A nanobody against a DUF3617 family protein

The surface this nanobody covers is mostly a set of neighboring beta strands on a DUF3617 family protein from Sphingomonadaceae, along with a little of the adjoining loops. Every structure and binding effect described here is computed, not measured.

Target sequence: MAVMLAATLLGPALASAMPPVRDAVLPRLAVLGRIQPGLWALRDREPDGRTRQQCIVDPDMFVQLAHPGPRCQRFVIDDQPVTGTVHYSCPGAGHGRTTIRLETPALIQIDSQGVTAGAPFSMAVEGRRLGDCPAAGRRRR

Starting nanobody: EVQLVESGGGLVQAGGSLRLSCVASGITIDDNVMAWYRQPPGNERDWVATIFNIFTHYADSVKGRFTVSRDNAKNTLYLQMNSLEPEDTATYYCWDNGNRIWGQGTLVTVSS

A model of the two together, with the target as the first chain:
């Protein structure tokens, strides 16, 4: 009797050793971890510099300001301690390239360009943190 | 001096073809979103085509007839226009979306 059971290497232990695919695929720019969440003033650096306010519960929201909604697929182009560049893709809505440059945890520069429904967009925005997000916005007074 | 200069416009019969060029100087167009717009006589400027990296996009009215491309070594954006129609008559403008610069335009006239 010389039957060797050498072929049992395909057990569950091999499957459980695989790294989590989601964490390996989803980019995590170092700069985003240094940005303070809260209520932010977003000023367009273009002539006529419009300013709007936005509650930023997660700094990842800065990546796709031109395509608000669910987090789209990301591809990291450059990842430095105080600057990061990522390409994002929202199938059916558009795609873009966003560079975020951190001056302080409460002051950032956002440059983004890409396409919305095929047509070009660009934004050059200065973000400055104003404080904590209000529970129901500015109308509660 | 930073500028975009379009060329290749002219008079062409319906069904004909033209190739527009947009040469950039003083800037590079590498990796920028680049686009073509057109302004028909007496009308507003309309989007025509976009190129971003390897991706191209077209307005419905030109899809299948126009092709946008670029040559980064020549710092030049192209628009190949085939099966031209009288409604394509316009001044065509190059747009560098990254630097936010317009070209001066080149006139295309399509006769019936």
């Amino acid at each position: 009797m010389a039957v060797m059971l050498a072929a049992t290497l395909l057990g569950p232990a091999l499957a459980s050793a695989m790294p989590p695919v989601r964490d390996a695929v989803l980019p995590r720019l170092a700069v985003l971890g240094r940005i303070q969440p809260g209520l932010w003033a977003l000023r367009d650096r273009e002539p006529d510099g419009r300013t709007r306010q936005q509650c930023i519960v997660d700094p990842d929201m800065f990546v796709q300001l031109a395509h608000p909604g669910p987090r789209c697929q990301r591809f990291v182009i450059d990842d430095q301690p105080v600057t990061g560049t990522v390409h994002y893709s929202c199938p059916g809505a558009g795609h873009g390239r966003t560079t975020i440059r951190l001056e302080t945890p409460a002051l950032i520069q956002i440059d983004s360009q890409g396409v919305t429904a095929g047509a070009p967009f660009s934004m050059a925005v200065e973000g400055r943190r104003l404080g904590d997000c209000p529970a129901a916005g500015r109308r509660r007074r | 001096e930073v500028q975009l200069v379009e060329s290749g416009g002219g008079l062409v019969q319906a069904g004909g073809s033209l190739r527009l060029s947009c040469v950039a100087s003083g800037i590079t167009i590498d990796d920028n979103v680049m686009a073509w717009y057109r302004q028909p006589p007496g009308n507003e400027r309309d989007w025509v085509a976009t190129i971003f990296n390897i991706f191209t996009h077209y307005a419905d009215s030109v899809k299948g007839r126009f092709t946008v491309s670029r040559d980064n070594a020549k710092n030049t954006l192209y628009l190949q226009m085939n099966s031209l129609e009288p409604e394509d008559t316009a001044t065509y403008y190059c747009w560098d979306n990254g630097n936010r610069i317009w070209g001066q335009g080149t006139l295309v006239t399509v006769s019936s």

Residues are numbered sequentially along each chain, not by an antibody scheme. Each trial mutates the baseline, the best design so far, and is compared with it.

What happens on changing the binder's phenylalanine 52 to isoleucine, in CDR2?

Prediction: a gain in binding, and this becomes the baseline. The phenylalanine lies against target His87, His95, Gly96, Arg97 and Gly114. Isoleucine keeps His87, Gly96 and Arg97, and the whole binder shifts. Its Trp47 now reaches target His95 and Val115, and its Val33 meets Arg97, although Asn32 and Val33 give up hydrogen bonds to Gln113 and Val33 leaves Gly114. The smaller side chain may let the binder settle more favorably on the strands.

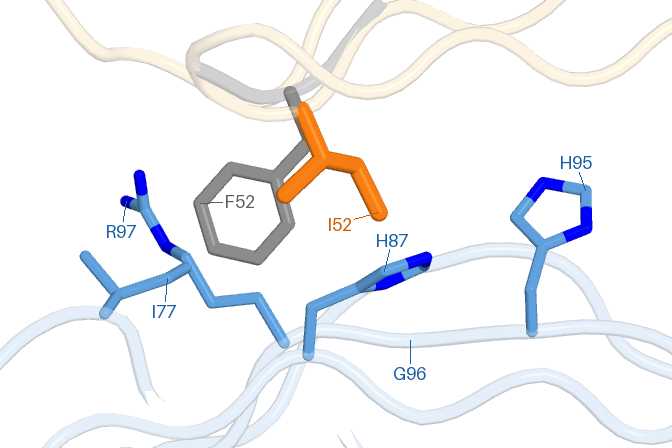
Phenylalanine 52 to isoleucine, with the old binder overlaid on the new pose, showing the old side chain in gray, the new in orange and target Ile77, His87, His95, Gly96 and Arg97 in blue. Only one of the repeated predictions is pictured each time, with dashes for its possible hydrogen bonds; the discussion ignores those that don't recur across predictions.

How does the binder take histidine 57 to serine, also in CDR2?

Prediction: a large loss, with no reliable pose. In the baseline, this histidine hydrogen-bonds to target His87 and rests against both His87 and His95. Serine can hydrogen-bond too, but probably lacks the reach and flat surface to replace the ring.

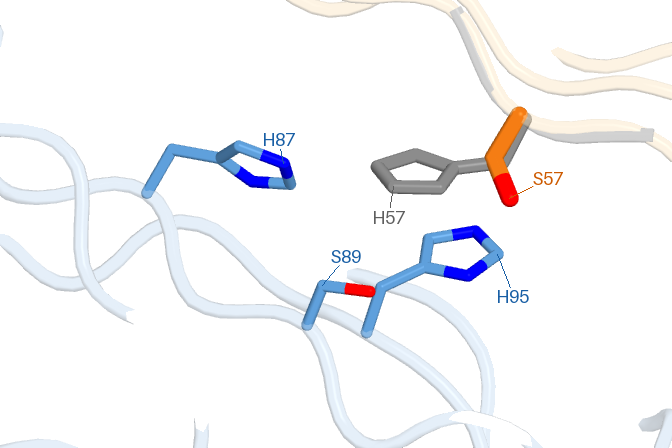
Histidine 57 to serine, overlaid on the baseline pose near target His87, Ser89 and His95.

What about aspartate 31 to arginine together with asparagine 32 to leucine, in CDR1?

Prediction: essentially no change, so the baseline stays. Position 31 bonds to target Arg97 through its backbone before and after, which may be why reversing its charge is tolerated. Leucine 32 only grazes Arg97, as asparagine does. New hydrogen bonds from binder Asn97 to target Gln113 and from binder Arg100 to the Ser122 backbone bring no net benefit.

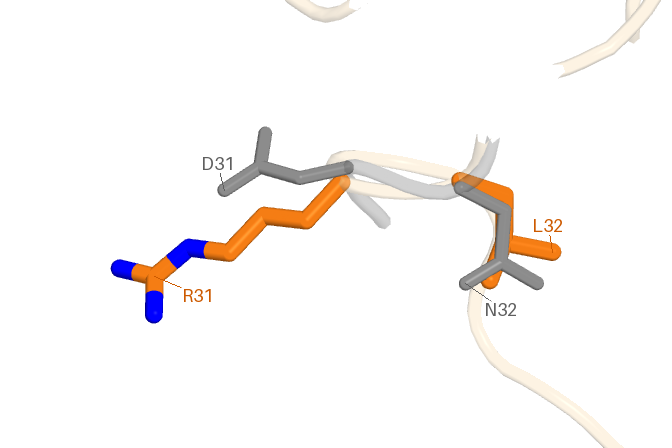
Aspartate 31 to arginine and asparagine 32 to leucine, with the old binder overlaid on the new pose and no target residue near enough to draw.

What follows from asparagine 97 to glutamine, in the binder's CDR3?

Prediction: the variant binds far more weakly and cannot be placed with confidence. The asparagine sits against target Gln113 and hydrogen-bonds to the backbone of Phe121. Glutamine carries the same amide one carbon farther out, which may spoil that geometry.

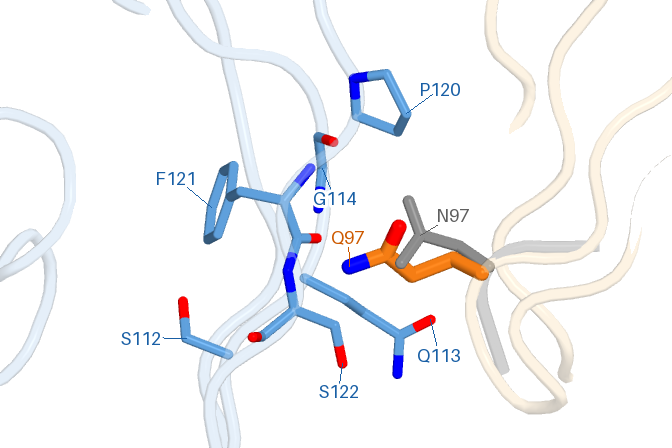
Asparagine 97 to glutamine, overlaid on the baseline pose near target Gln113, Pro120, Phe121 and Ser122.

How does asparagine 32 to serine fare?

Prediction: a large loss. The faint contact with target Arg97 disappears and binder Ile52 loses target His87, although binder Asn97 gains a hydrogen bond to Gln113. These small changes hardly explain so large an effect.

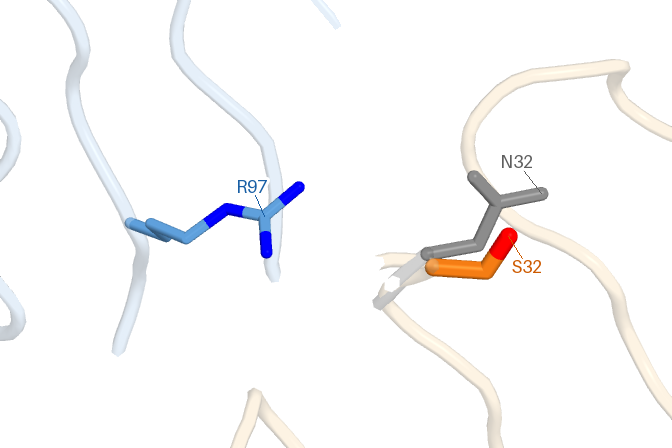
Asparagine 32 to serine, beside target Arg97.

What does histidine 57 to glutamine do?

Prediction: binding weakens sharply, and no dependable pose emerges. Glutamine is closer to histidine in reach than serine is, and offers similar hydrogen bonding. That both lose suggests the ring itself matters against target His87 and His95.

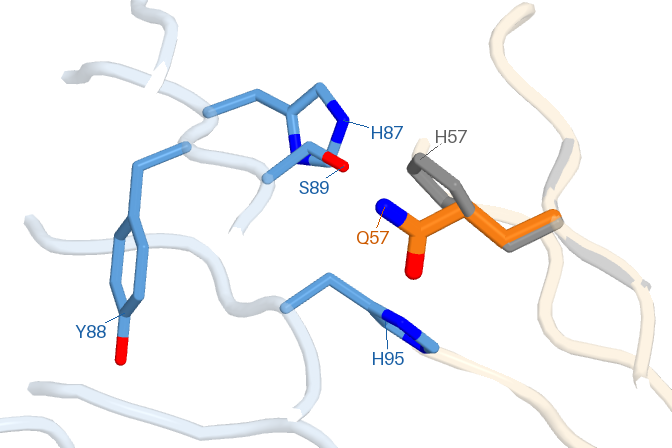
Histidine 57 to glutamine, overlaid on the baseline pose near target His87, Tyr88, Ser89 and His95.

And threonine 50 to alanine, in CDR2?

Prediction: much weaker binding, with the pose left uncertain. Threonine both touches target His95 and hydrogen-bonds to it. Alanine has no hydroxyl and less bulk, so it probably gives up the bond and some of the fit.

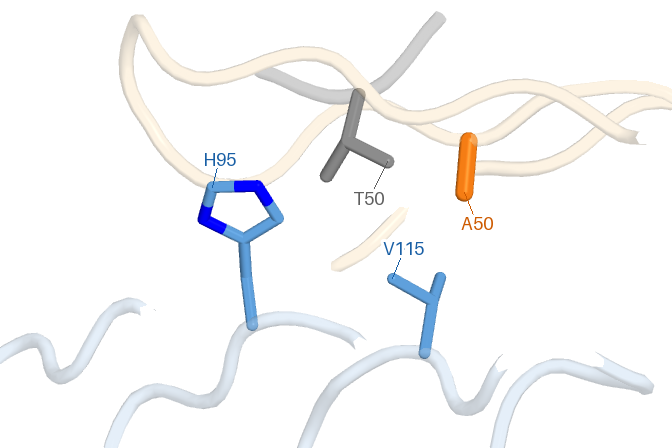
Threonine 50 to alanine, near target His95 and Val115.

What comes of arginine 100 to asparagine, in CDR3?

Prediction: a steep loss, without a trustworthy pose. The arginine forms a salt bridge with Glu46, in a target loop, and lies against Ser122. Short, neutral asparagine cannot supply that charge pairing, a likely reason for the drop.

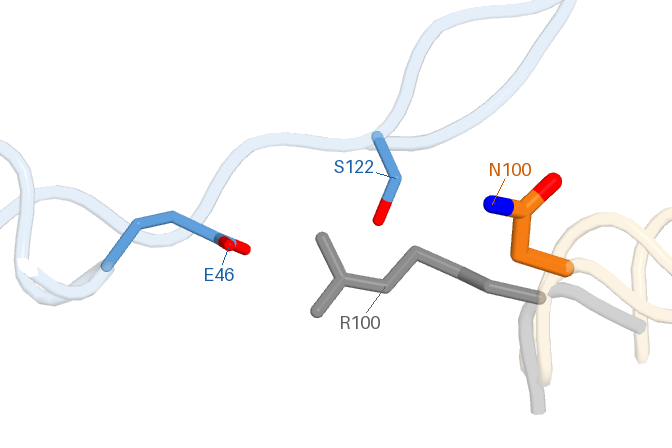
Arginine 100 to asparagine, near target Glu46 and Ser122.

What if asparagine 32 to aspartate is paired with asparagine 53 to glycine, in CDR2?

Prediction: the pair binds far more weakly. Asparagine 53 touches target Ile77 and hydrogen-bonds to Arg97, whereas glycine only brushes Arg97. Aspartate 32 makes no lasting contact, and binder Val33 also loses target Arg97, while binder Asn97 gains a bond to Gln113. A looser hold around Arg97 is a plausible cause, but either mutation could be responsible.

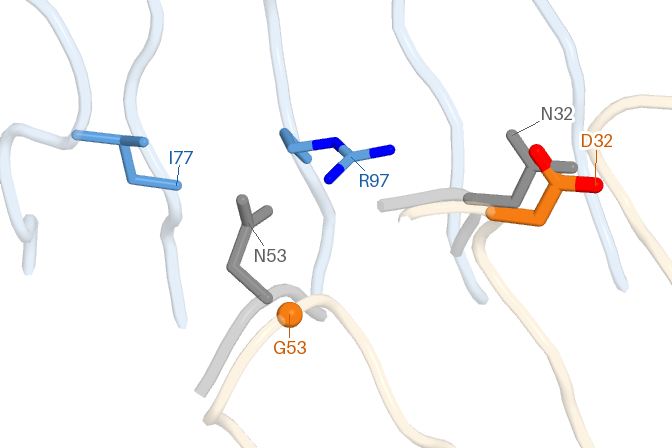
Asparagine 32 to aspartate and asparagine 53 to glycine, with target Ile77 and Arg97.

How does the interface respond to valine 33 to tyrosine, in CDR1?

Prediction: a large loss, and no convincing placement. Valine nestles against target Arg97 and Gln113. A tyrosine ring is much bigger and may find no room there.

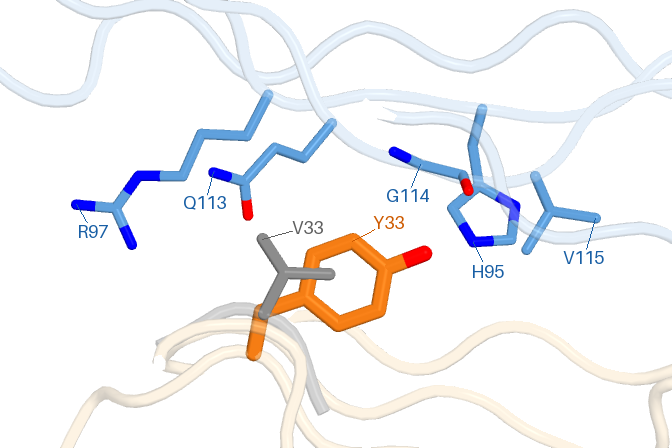
Valine 33 to tyrosine, near target His95, Arg97, Gln113, Gly114 and Val115.

What is the effect of threonine 50 to lysine with arginine 100 to methionine?

Prediction: binding falls a long way, and the pose is unresolved. Lysine puts a long, charged chain where threonine fits against target His95, and methionine removes the charge that pairs with Glu46. Both could hurt, and this trial cannot separate them.

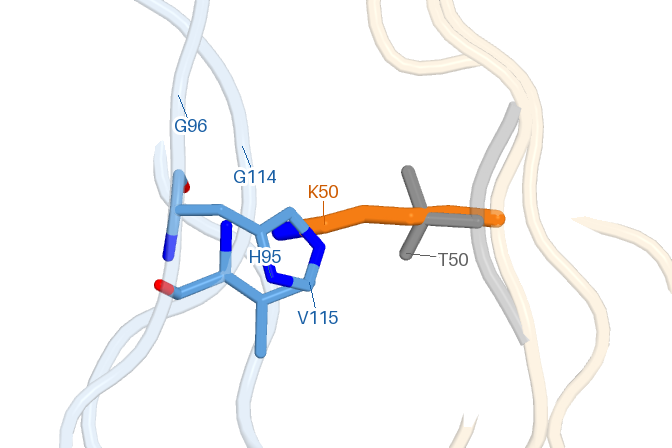
Threonine 50 to lysine, overlaid on the baseline pose near target His95, Gly96, Gly114 and Val115.

What about aspartate 31 to glycine with asparagine 53 to aspartate?

Prediction: a clear loss, though a more moderate one. Aspartate 53 keeps the contact with target Ile77 and turns the hydrogen bond with Arg97 into a salt bridge. Glycine 31, however, loses the backbone bond to Arg97, perhaps because the loop becomes more flexible. Neither effect is isolated, but a new salt bridge evidently does not guarantee a better design.

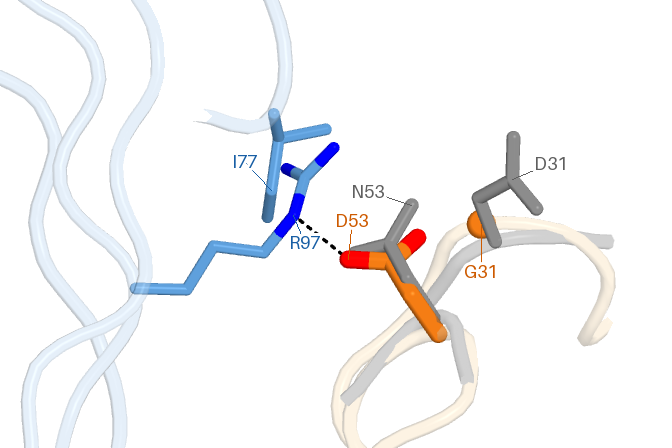
Aspartate 31 to glycine and asparagine 53 to aspartate, with target Ile77 and Arg97.

Where does threonine 50 to glycine, combined with glycine 98 to lysine in CDR3, lead?

Prediction: to much weaker binding and no settled pose. Position 50 loses the side chain that holds target His95. Glycine 98 bonds to target Gln113 through its backbone, and a lysine might crowd or reshape that stretch of loop. The loss cannot be assigned to either alone.

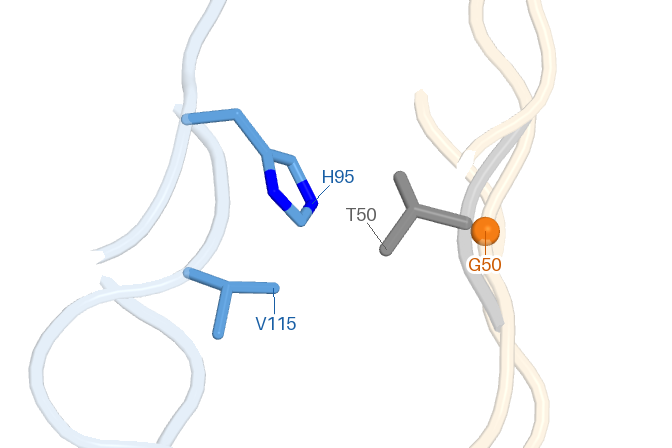
Threonine 50 to glycine, overlaid on the baseline pose near target His95 and Val115.

How do threonine 50 to leucine and phenylalanine 55 to leucine, both in CDR2, work together?

Prediction: a large loss, again with an unreliable pose. Leucine 50 cannot hydrogen-bond to target His95, and leucine 55 replaces a ring that lies against target Phe75 and His87. Every variant at position 50 lacks the hydroxyl and loses, which suggests that it matters, though only alanine is tested alone.

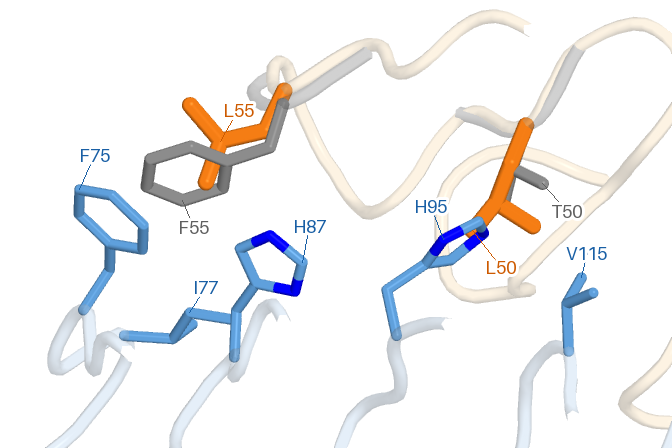
Threonine 50 to leucine and phenylalanine 55 to leucine, overlaid on the baseline pose near target Phe75, Ile77, His87, His95 and Val115.

What happens with tryptophan 95 to leucine and asparagine 97 to phenylalanine, both in CDR3?

Prediction: the variant binds more tightly and becomes the baseline. Leucine keeps tryptophan's contact with target Pro120. Phenylalanine gives up asparagine's bond to Phe121 but spreads over Gln113, Gly114, Val115 and Pro120, and its backbone bonds to Ser122. Binder Tyr37 and Arg100 gain hydrogen bonds to the backbones of target Gly118 and Ser122, respectively, while binder Gly98 loses its bond to Gln113. The ring may cover this largely nonpolar patch in a way glutamine cannot, with the smaller leucine perhaps making room, but the gain belongs to the pair.

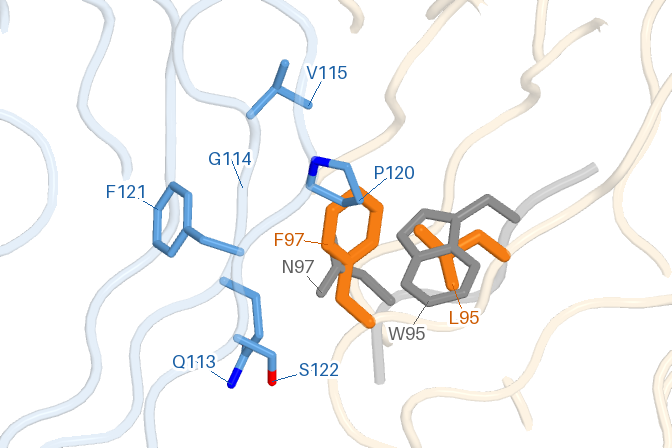
Tryptophan 95 to leucine and asparagine 97 to phenylalanine, with target Gln113, Gly114, Val115, Pro120, Phe121 and Ser122.

The best design overall carries phenylalanine 52 to isoleucine, tryptophan 95 to leucine and asparagine 97 to phenylalanine. It is predicted to bind far more tightly than the starting nanobody, with a confidently modelled interface.

Final nanobody: EVQLVESGGGLVQAGGSLRLSCVASGITIDDNVMAWYRQPPGNERDWVATIINIFTHYADSVKGRFTVSRDNAKNTLYLQMNSLEPEDTATYYCLDFGNRIWGQGTLVTVSS

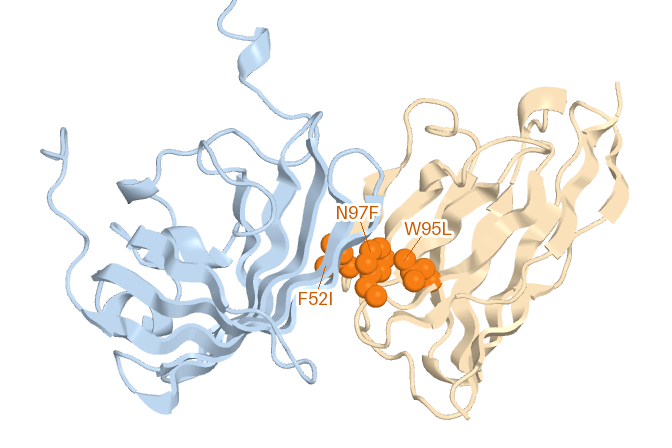
The final complex, with the target in pale blue, the binder in pale orange and side chains that differ from the start as orange spheres.

What, then, does this target want from a binder? Around target His87 and His95, the predictions favor a histidine ring at binder position 57, a small hydroxyl-bearing threonine at 50 and isoleucine rather than phenylalanine at 52, with Trp47 and Phe55 also making contact. Near target Arg97, they favor a compact valine at 33 and retaining the asparagines at 32 and 53, though leucine at 32 is tolerated alongside arginine at 31. Over target Val115 and Pro120, they favor phenylalanine at 97 paired with leucine at 95, and facing target Glu46, a long, positively charged arginine at 100.

The predictions argue against replacing Thr50, His57 or Arg100, and against a bulky ring at 33, serine at 32 or glutamine at 97. Glycine at 31 or 53 and lysine at 98 also warrant caution, though each appears only in a losing pair.